# Shaping a minibinder for the ricin B-like lectin R40G3

The surface this binder covers is made mostly of loops, with a little strand, and mixes aromatic, acidic and basic side chains. It belongs to the ricin B-like lectin R40G3 from Petrosaviidae, and the sequence shown may be just one domain of the protein. All structures and outcomes here are computational predictions, not experimental measurements.

Target sequence: MSFFGHHHHREDVPPPAYSPASHPVPYDGEFTRNPTVRIFTKAEENYSLTIRDGEVVLAPANPRDEYQHWYKDFRWGSKVKDEEGLPAFALINKVTGQTIKHSLGPTHPVRLVAFNPDYLDESILWTESHDTGEGFRCIRMVNNIRLNFDAFHGDKDHGGVHDGTTVVLWEWLKGKNQQWKITPY

Starting binder: QYTEEEEDQRFLQWSSKYLKLKKEGKIDDDELEDENGDSLREIGRKLLKKNKFDVQKAIEEYVASQ

Folding the sequences together gives this model.
Amino acid sequence: MSFFGHHHHREDVPPPAYSPASHPVPYDGEFTRNPTVRIFTKAEENYSLTIRDGEVVLAPANPRDEYQHWYKDFRWGSKVKDEEGLPAFALINKVTGQTIKHSLGPTHPVRLVAFNPDYLDESILWTESHDTGEGFRCIRMVNNIRLNFDAFHGDKDHGGVHDGTTVVLWEWLKGKNQQWKITPY
Amino acid sequence: QYTEEEEDQRFLQWSSKYLKLKKEGKIDDDELEDENGDSLREIGRKLLKKNKFDVQKAIEEYVASQ
């Protein structure tokens, strides 16, 4: 039986028993030589998305910190598109093999789960909006593009992005802390 | 007066009211930032602080300023 993955389809097939942490499935849809990306916000471009203590946070950019390296994986992008027709992708951490999962709702931090290359899970899929200016875009839930990445309290009134700033979902309010780039690292 | 968490919830309420009005065509603001360099996020928060985090008063003031 095949699971929903980059070669799969079936809408109602239950996923296999989830076994994270104990036996993670190696990320092998991309070779170890594939380029990685950094993820950063217009609010503070010198900070890069990473994993710390099981959470997705922003930290001072350091290309030698492999936790700041991600794969932008489009294996399901031809099959899964958002309501604007844009192809979905997963963001997979180079070191941990975890992928960014939709939050529990607005203001709640995005989550991390082990990436399963054999199973299509829309809750780990995102799209990029059209350009909001200067090449920045919103990173949005594939199944609800009104909710996008928001660097929590990364606005000027809260003092901006700092080491440990979390990422939540929020509706588009034109904030610099909601405008992102995913670029080669 | 309010905790940071309560302020965040009130800001979420304000932003939800704003977005509803925008969807209904009652607000036409296409600019990312105002003349002071403030995005809607900063504008909404300033209005909330000015109105002691009374969401309805803050959204009414925003609408009146348009």

The binder meets the target with two helices and the loop between them. Residues named below with numbers up to 66 are the binder's, and higher numbers are the target's. Each mutant is made from the current lead, initially the starting binder, and compared with it.

## The helices and their connecting loop

What happens on swapping Leu19 to Asn? This first-helix leucine rests against the target's Glu171. The mutant ranks about level and is not kept. Asn19 still touches Glu171, so the position does not seem to need a hydrophobic side chain.

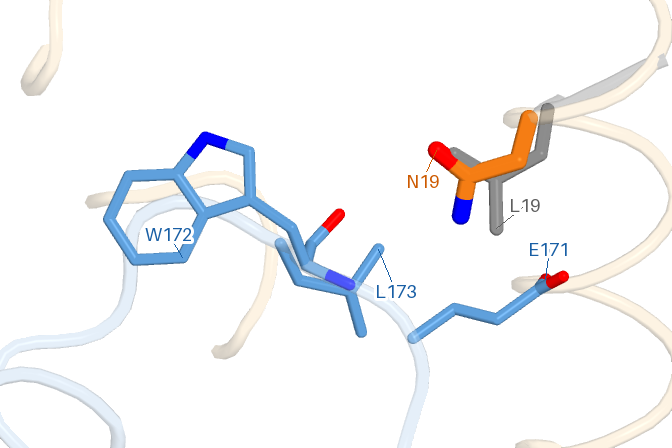
Leu19 to Asn near Glu171, Trp172 and Leu173, with the old side chain gray, the new one orange and target residues blue. Each close-up shows one of several predicted models, with close polar atoms joined by dashes; a bond that most other predictions lack is treated as absent in the text.

How do Phe11 to Glu and Arg41 to Leu fare together? Both old residues contact Trp170 and Leu173, and Arg41, in the second helix, forms a salt bridge with Asp150. Predicted affinity falls sharply. Glu11 loses Leu173, while Leu41 loses Asp150 and Trp170. A charge on this hydrophobic patch may be costly, but either swap could be responsible.

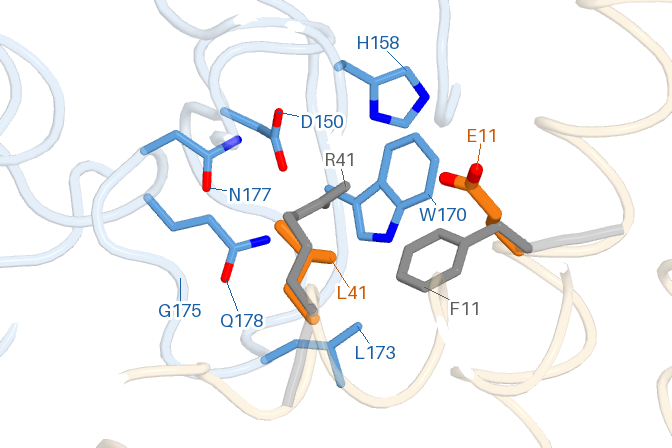
Phe11 to Glu and Arg41 to Leu, with Asp150, Trp170 and Leu173.

What about Glu31 to Val with Glu33 to Lys, in the loop? Glu31 makes a backbone hydrogen bond with Lys174, and Glu33 pairs with Lys176. The calculation strongly disfavors this mutant. Neither new residue keeps a lasting contact, suggesting that the target's lysines prefer an acidic loop.

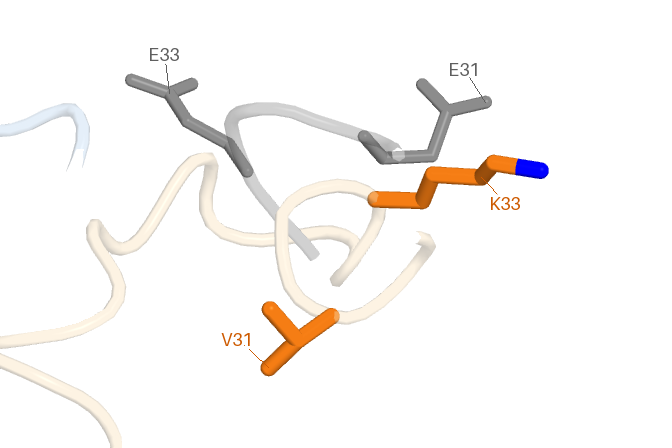
Glu31 to Val and Glu33 to Lys, with the old binder overlaid on the new pose and no target residue near enough to draw.

What follows from Phe11 to Leu and Leu12 to Ala? Phe11 covers Trp170 and Leu173, while Leu12 meets Pro106, Thr107 and Trp170. The mutant ranks higher and becomes the current lead. Leu11 keeps both partners, Ala12 keeps only Trp170, and new contacts join Glu4 to His158, Asp8 to Trp170 and Trp14 to Leu173. The smaller pair may let the helix settle more snugly.

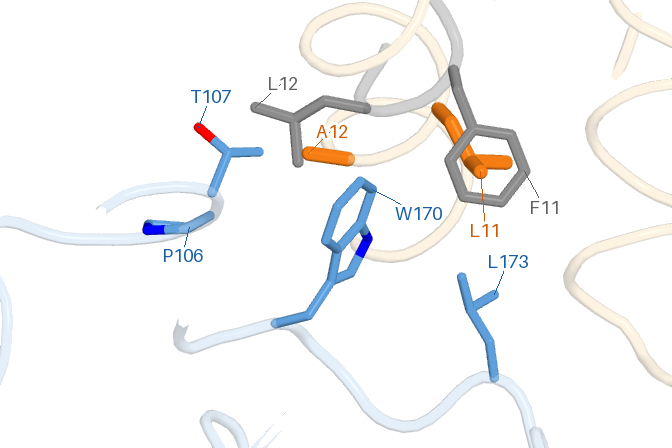
Phe11 to Leu and Leu12 to Ala, with Pro106, Thr107, Trp170 and Leu173.

Where do Ser15 to Pro and Glu42 to Lys take the design? Ser15 hydrogen-bonds to Glu171 and touches Leu173. Glu42 lies against Lys156, near the like charges of Asp155 and Asp157. Computed binding drops steeply, and the binder can no longer be placed reliably. Proline may disrupt the first helix, though the lysine's share is unknown.

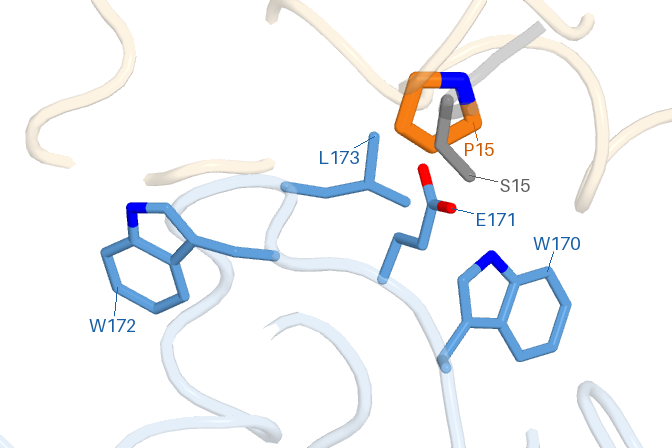
Ser15 to Pro beside Trp170, Glu171, Trp172 and Leu173.

## Around the target's histidines

What is the effect of Asp8 to Ser with Glu42 to Ile? Asp8 contacts Phe152 and Trp170 and hydrogen-bonds to His153, while Glu42 touches Lys156. This mutant ranks far lower. Ser8 retains only Phe152, and Ile42 makes no lasting contact. The lost contacts probably outweigh any relief from charge repulsion.

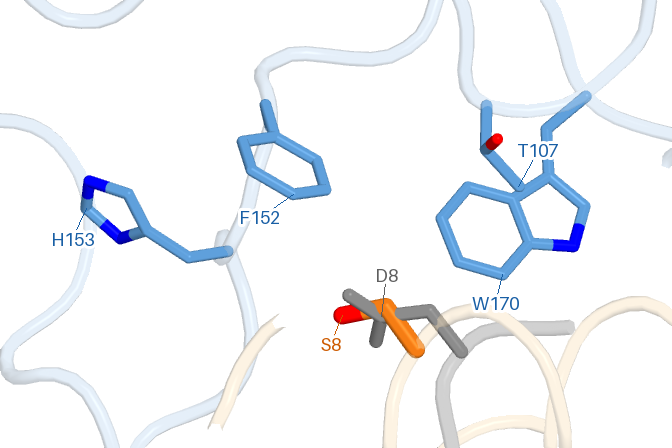
Asp8 to Ser, with Phe152, His153 and Trp170.

And Glu4 to Asn with Asp38 to Gln? Glu4 leans on His153 and hydrogen-bonds to His158, and the loop's Asp38 forms a salt bridge with Lys156. Predicted affinity is much reduced. Asn4 only grazes His153, Gln38 disengages, and Gly37 loses its backbone bond to Lys156. Either acid, or both, may be an anchor.

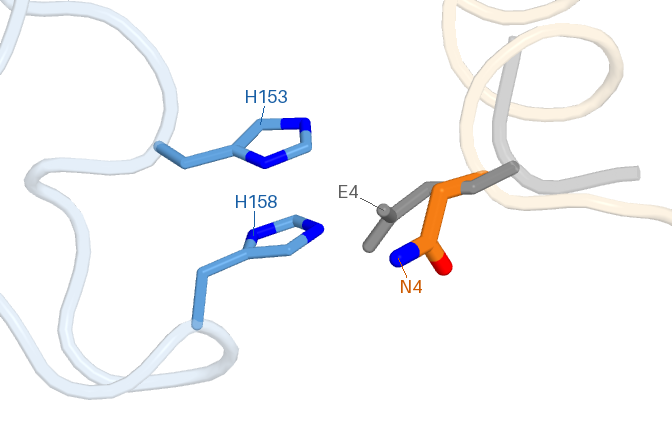
Glu4 to Asn near His153 and His158.

## Along Trp172 to Lys176

How does the design respond to Glu33 to Arg and Leu40 to Met? Glu33 now just brushes Lys176. Leu40 touches Leu173 and Lys174 and shares a backbone hydrogen bond with Leu173. The pair is heavily disfavored by the calculation. Met40 keeps only its packing with Leu173, and Arg33 grazes Lys174. The lost bond and the added positive charge are both plausible causes.

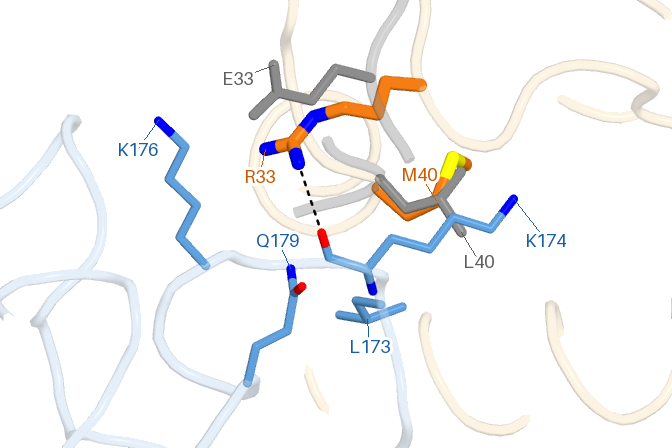
Glu33 to Arg and Leu40 to Met, with Leu173, Lys174 and Lys176.

What does Leu32 to Ala do alone? The leucine nestles against Trp172 and Lys174. Computed binding goes down a long way. Ala32 hardly reaches Lys174, the binder moves, and Leu11 leaves Leu173. Leucine's hydrophobic bulk probably holds the loop in place and helps position the first helix.

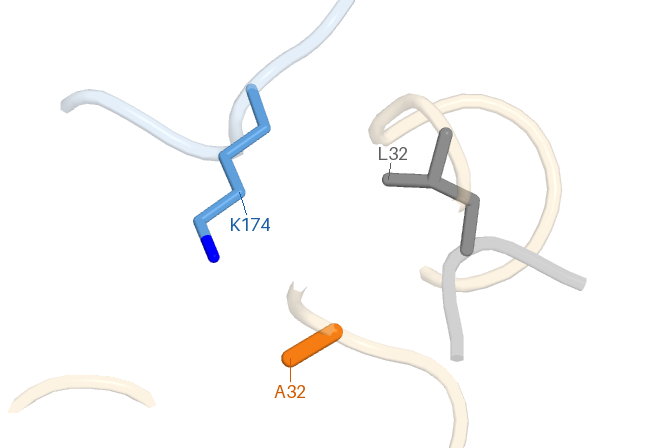
Leu32 to Ala near Lys174, with the old binder overlaid on the new pose.

What comes of Asp29 to Glu with Glu42 to Leu? Asp29 holds Lys174 through a salt bridge and a backbone hydrogen bond, and Glu42 sits between the target's Lys156 and its nearby aspartates. The mutant ranks lower. The binder repositions, with Glu29 scarcely meeting Lys174 and Leu42 resting on Asp157. Length may matter as well as charge at position 29, though this pair cannot establish that.

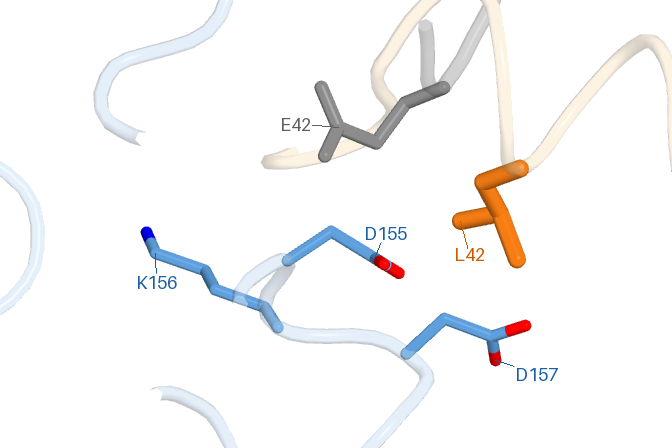
Glu42 to Leu beside Asp155, Lys156 and Asp157.

What about Glu33 to Lys by itself? The glutamate has only a glancing contact with Lys176. Predicted affinity falls a great deal. Lys33 finds no stable partner, and Asp29 loses its backbone bond to Lys174. Repulsion from the target's lysines is a likely reason, consistent with the earlier lysine and arginine mutants here.

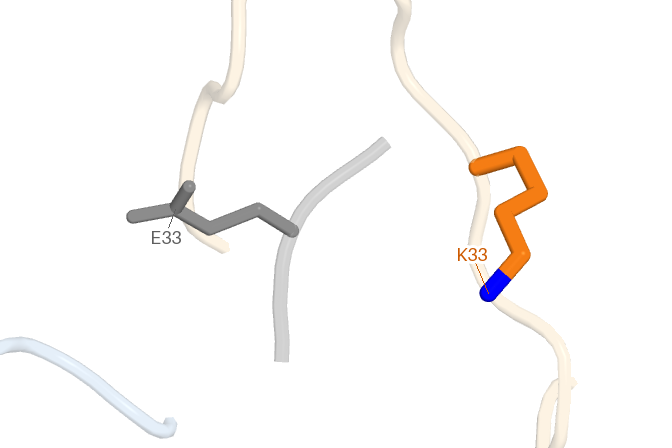
Glu33 to Lys, with the old binder overlaid on the new pose and no target residue within drawing range.

How do Glu31 to Tyr and Leu32 to Asn work out? Glu31 has its backbone bond with Lys174, and Leu32 lies against Trp172 and Lys174. The design ranks much lower. Tyr31 preserves the bond, but Asn32 loses Trp172 and only skims Lys174. This fits a need for hydrophobic bulk at position 32, although tyrosine may contribute to the drop.

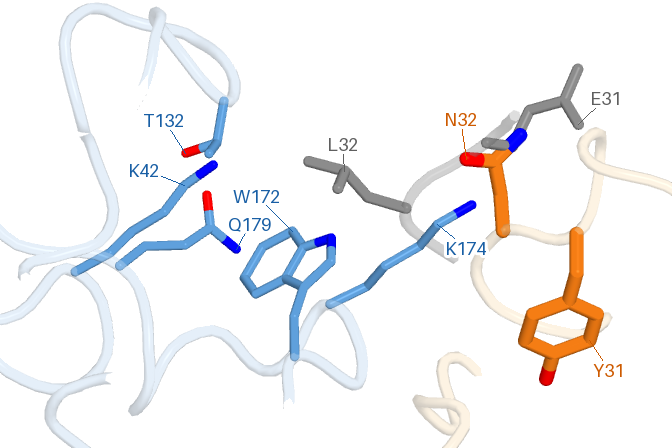
Glu31 to Tyr and Leu32 to Asn, with Trp172, Lys174 and Gln179.

## Between Asp150 and Asn177

What happens with Arg41 to Gln? Arginine pairs with Asp150, touches Asp155 and Leu173, and makes a backbone bond with Leu173. The calculation favors the swap, and this mutant becomes the current lead. Gln41 gives up the salt bridge, stays against Leu173 and hydrogen-bonds to Asn177. A neutral amide may fit here more comfortably than a long, charged side chain.

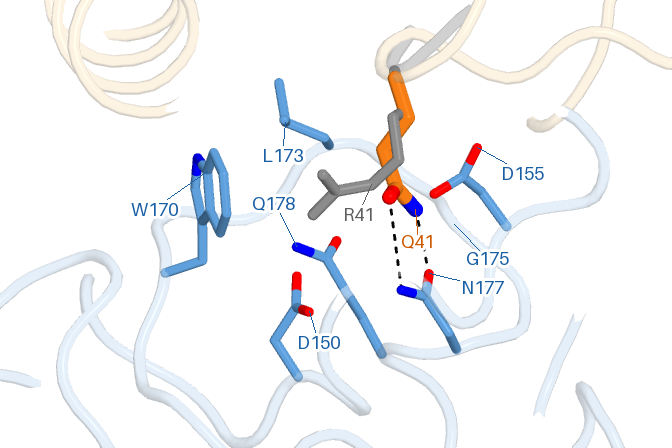
Arg41 to Gln among Asp150, Asp155, Leu173 and Asn177.

What is the result of Leu11 to Arg with Gln41 to Tyr? Leu11 covers Trp170 and Leu173, while Gln41 contacts Leu173 and Asn177. Computed binding goes down sharply. Tyr41 hydrogen-bonds to Asp150 and touches more of the target, but Arg11 and Trp14 lose Leu173. A charge at position 11 may again be unwelcome, or the tyrosine may crowd the site.

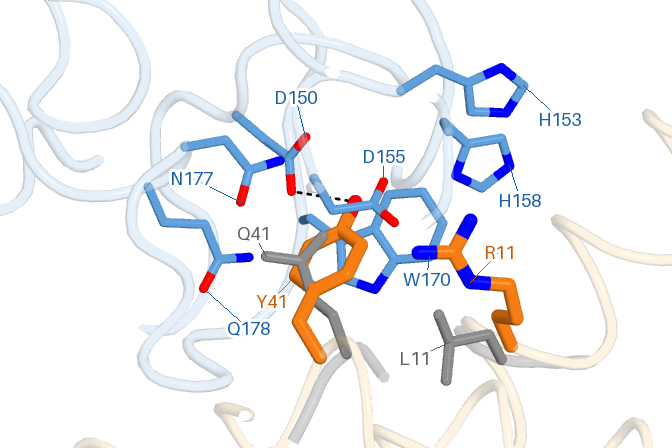
Leu11 to Arg and Gln41 to Tyr, with Asp150, Trp170 and Asn177.

How about Asp8 to Asn and Leu40 to Val? Asp8 hydrogen-bonds to His153 alongside Phe152 and Trp170, and Leu40 contacts Leu173 and Lys174. The mutant ranks far below the current lead. Asn8 loses His153, and Val40 keeps its packing but not the backbone bond to Leu173. Even these conservative swaps seem to disturb the hydrogen-bond geometry, though their effects cannot be separated.

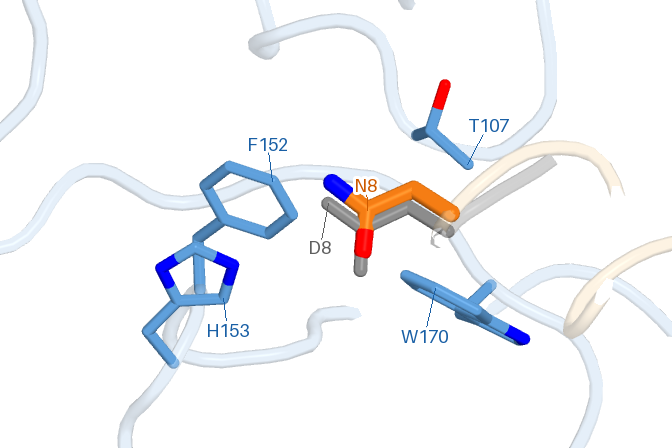
Asp8 to Asn, with Phe152, His153 and Trp170.

What does Gln41 to Ser bring? Glutamine touches Leu173 and hydrogen-bonds to Asn177. Predicted affinity falls. Ser41 contacts Leu173 and bonds to its backbone, but is apparently too short to reach Asn177.

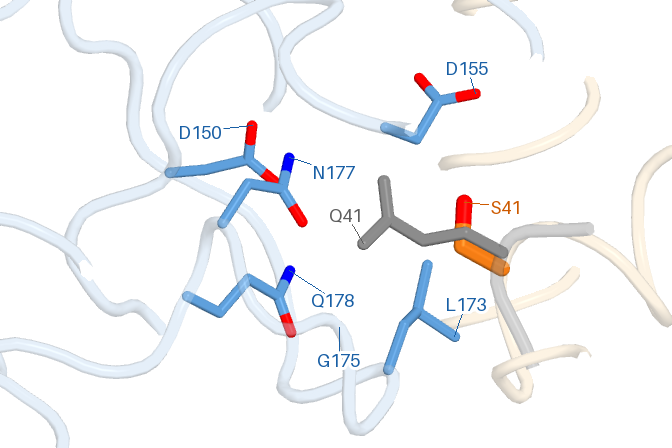
Gln41 to Ser near Asp150, Leu173 and Asn177.

## The far end of the first helix

How does Trp14 to Phe combine with Leu19 to Asn? Trp14 rests on Leu173, and Leu19 on Glu171. Computed binding goes up, making this the current lead. Phe14 keeps Leu173, Asn19 hydrogen-bonds to the backbone of Trp172, and Ser16 replaces Ser15 in bonding to Glu171. Asn19 made little difference in the starting design, so the gain may come from Phe14, the combination or the changed background.

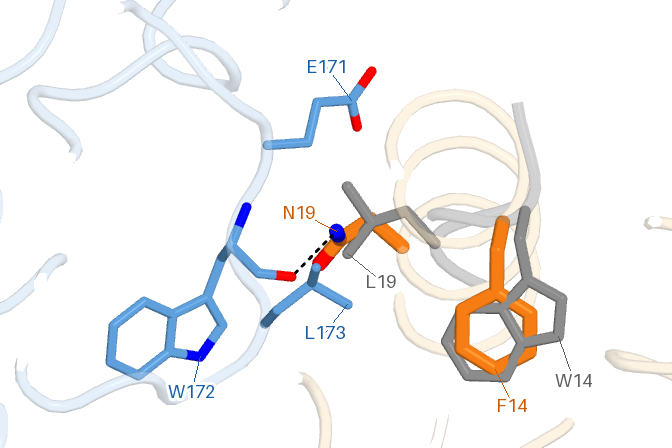
Trp14 to Phe and Leu19 to Asn, with Glu171, Trp172 and Leu173.

What about Lys23 to Thr? The lysine makes only faint contact with Glu83. The ranking is essentially unchanged, and the current lead stays. Thr23 has no lasting contact, so this edge of the interface probably contributes little.

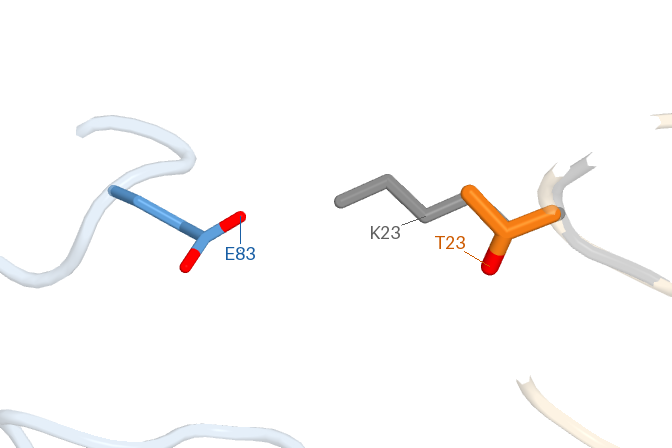
Lys23 to Thr near Glu83.

## What the target wants

The best design carries Phe11 to Leu, Leu12 to Ala, Trp14 to Phe, Leu19 to Asn and Arg41 to Gln. It ranks far higher than the start, and its interface is predicted with confidence.

Final binder: QYTEEEEDQRLAQFSSKYNKLKKEGKIDDDELEDENGDSLQEIGRKLLKKNKFDVQKAIEEYVASQ

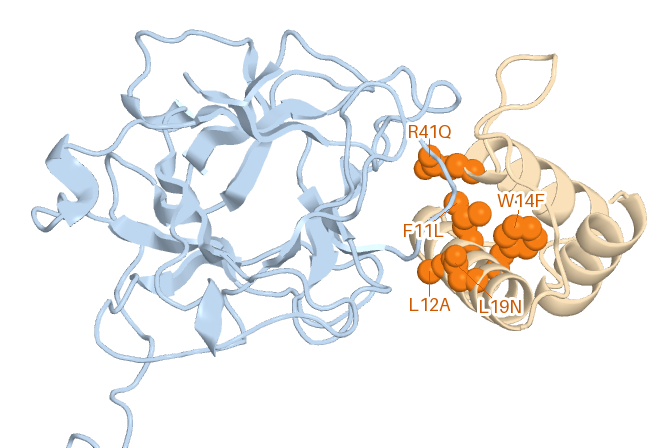
The final complex, with the target pale blue, the binder pale orange and side chains that differ from the start as orange spheres.

The predictions favor modestly sized hydrophobic residues over the target's Trp170 and Leu173, here Leu11, Ala12 and Phe14, with Ser16 and Asn19 supplying hydrogen bonds nearby. Single swaps give the clearest guidance: leucine at 32 against Trp172 and Lys174, glutamate rather than lysine at 33, and glutamine at 41 to reach Asn177.

Paired swaps suggest, less firmly, keeping Glu4 and Asp8 by the target's histidines, Asp29 at Lys174, Asp38 at Lys156, and Leu40 with its backbone bond to Leu173. No mutant that replaces Glu42 ranks higher, despite its acidic neighbors on the target.

The calculations argue against a positive charge at 33 and a small or polar residue at 32. Charge at 11 and proline at 15 also look best avoided, though neither is tested alone.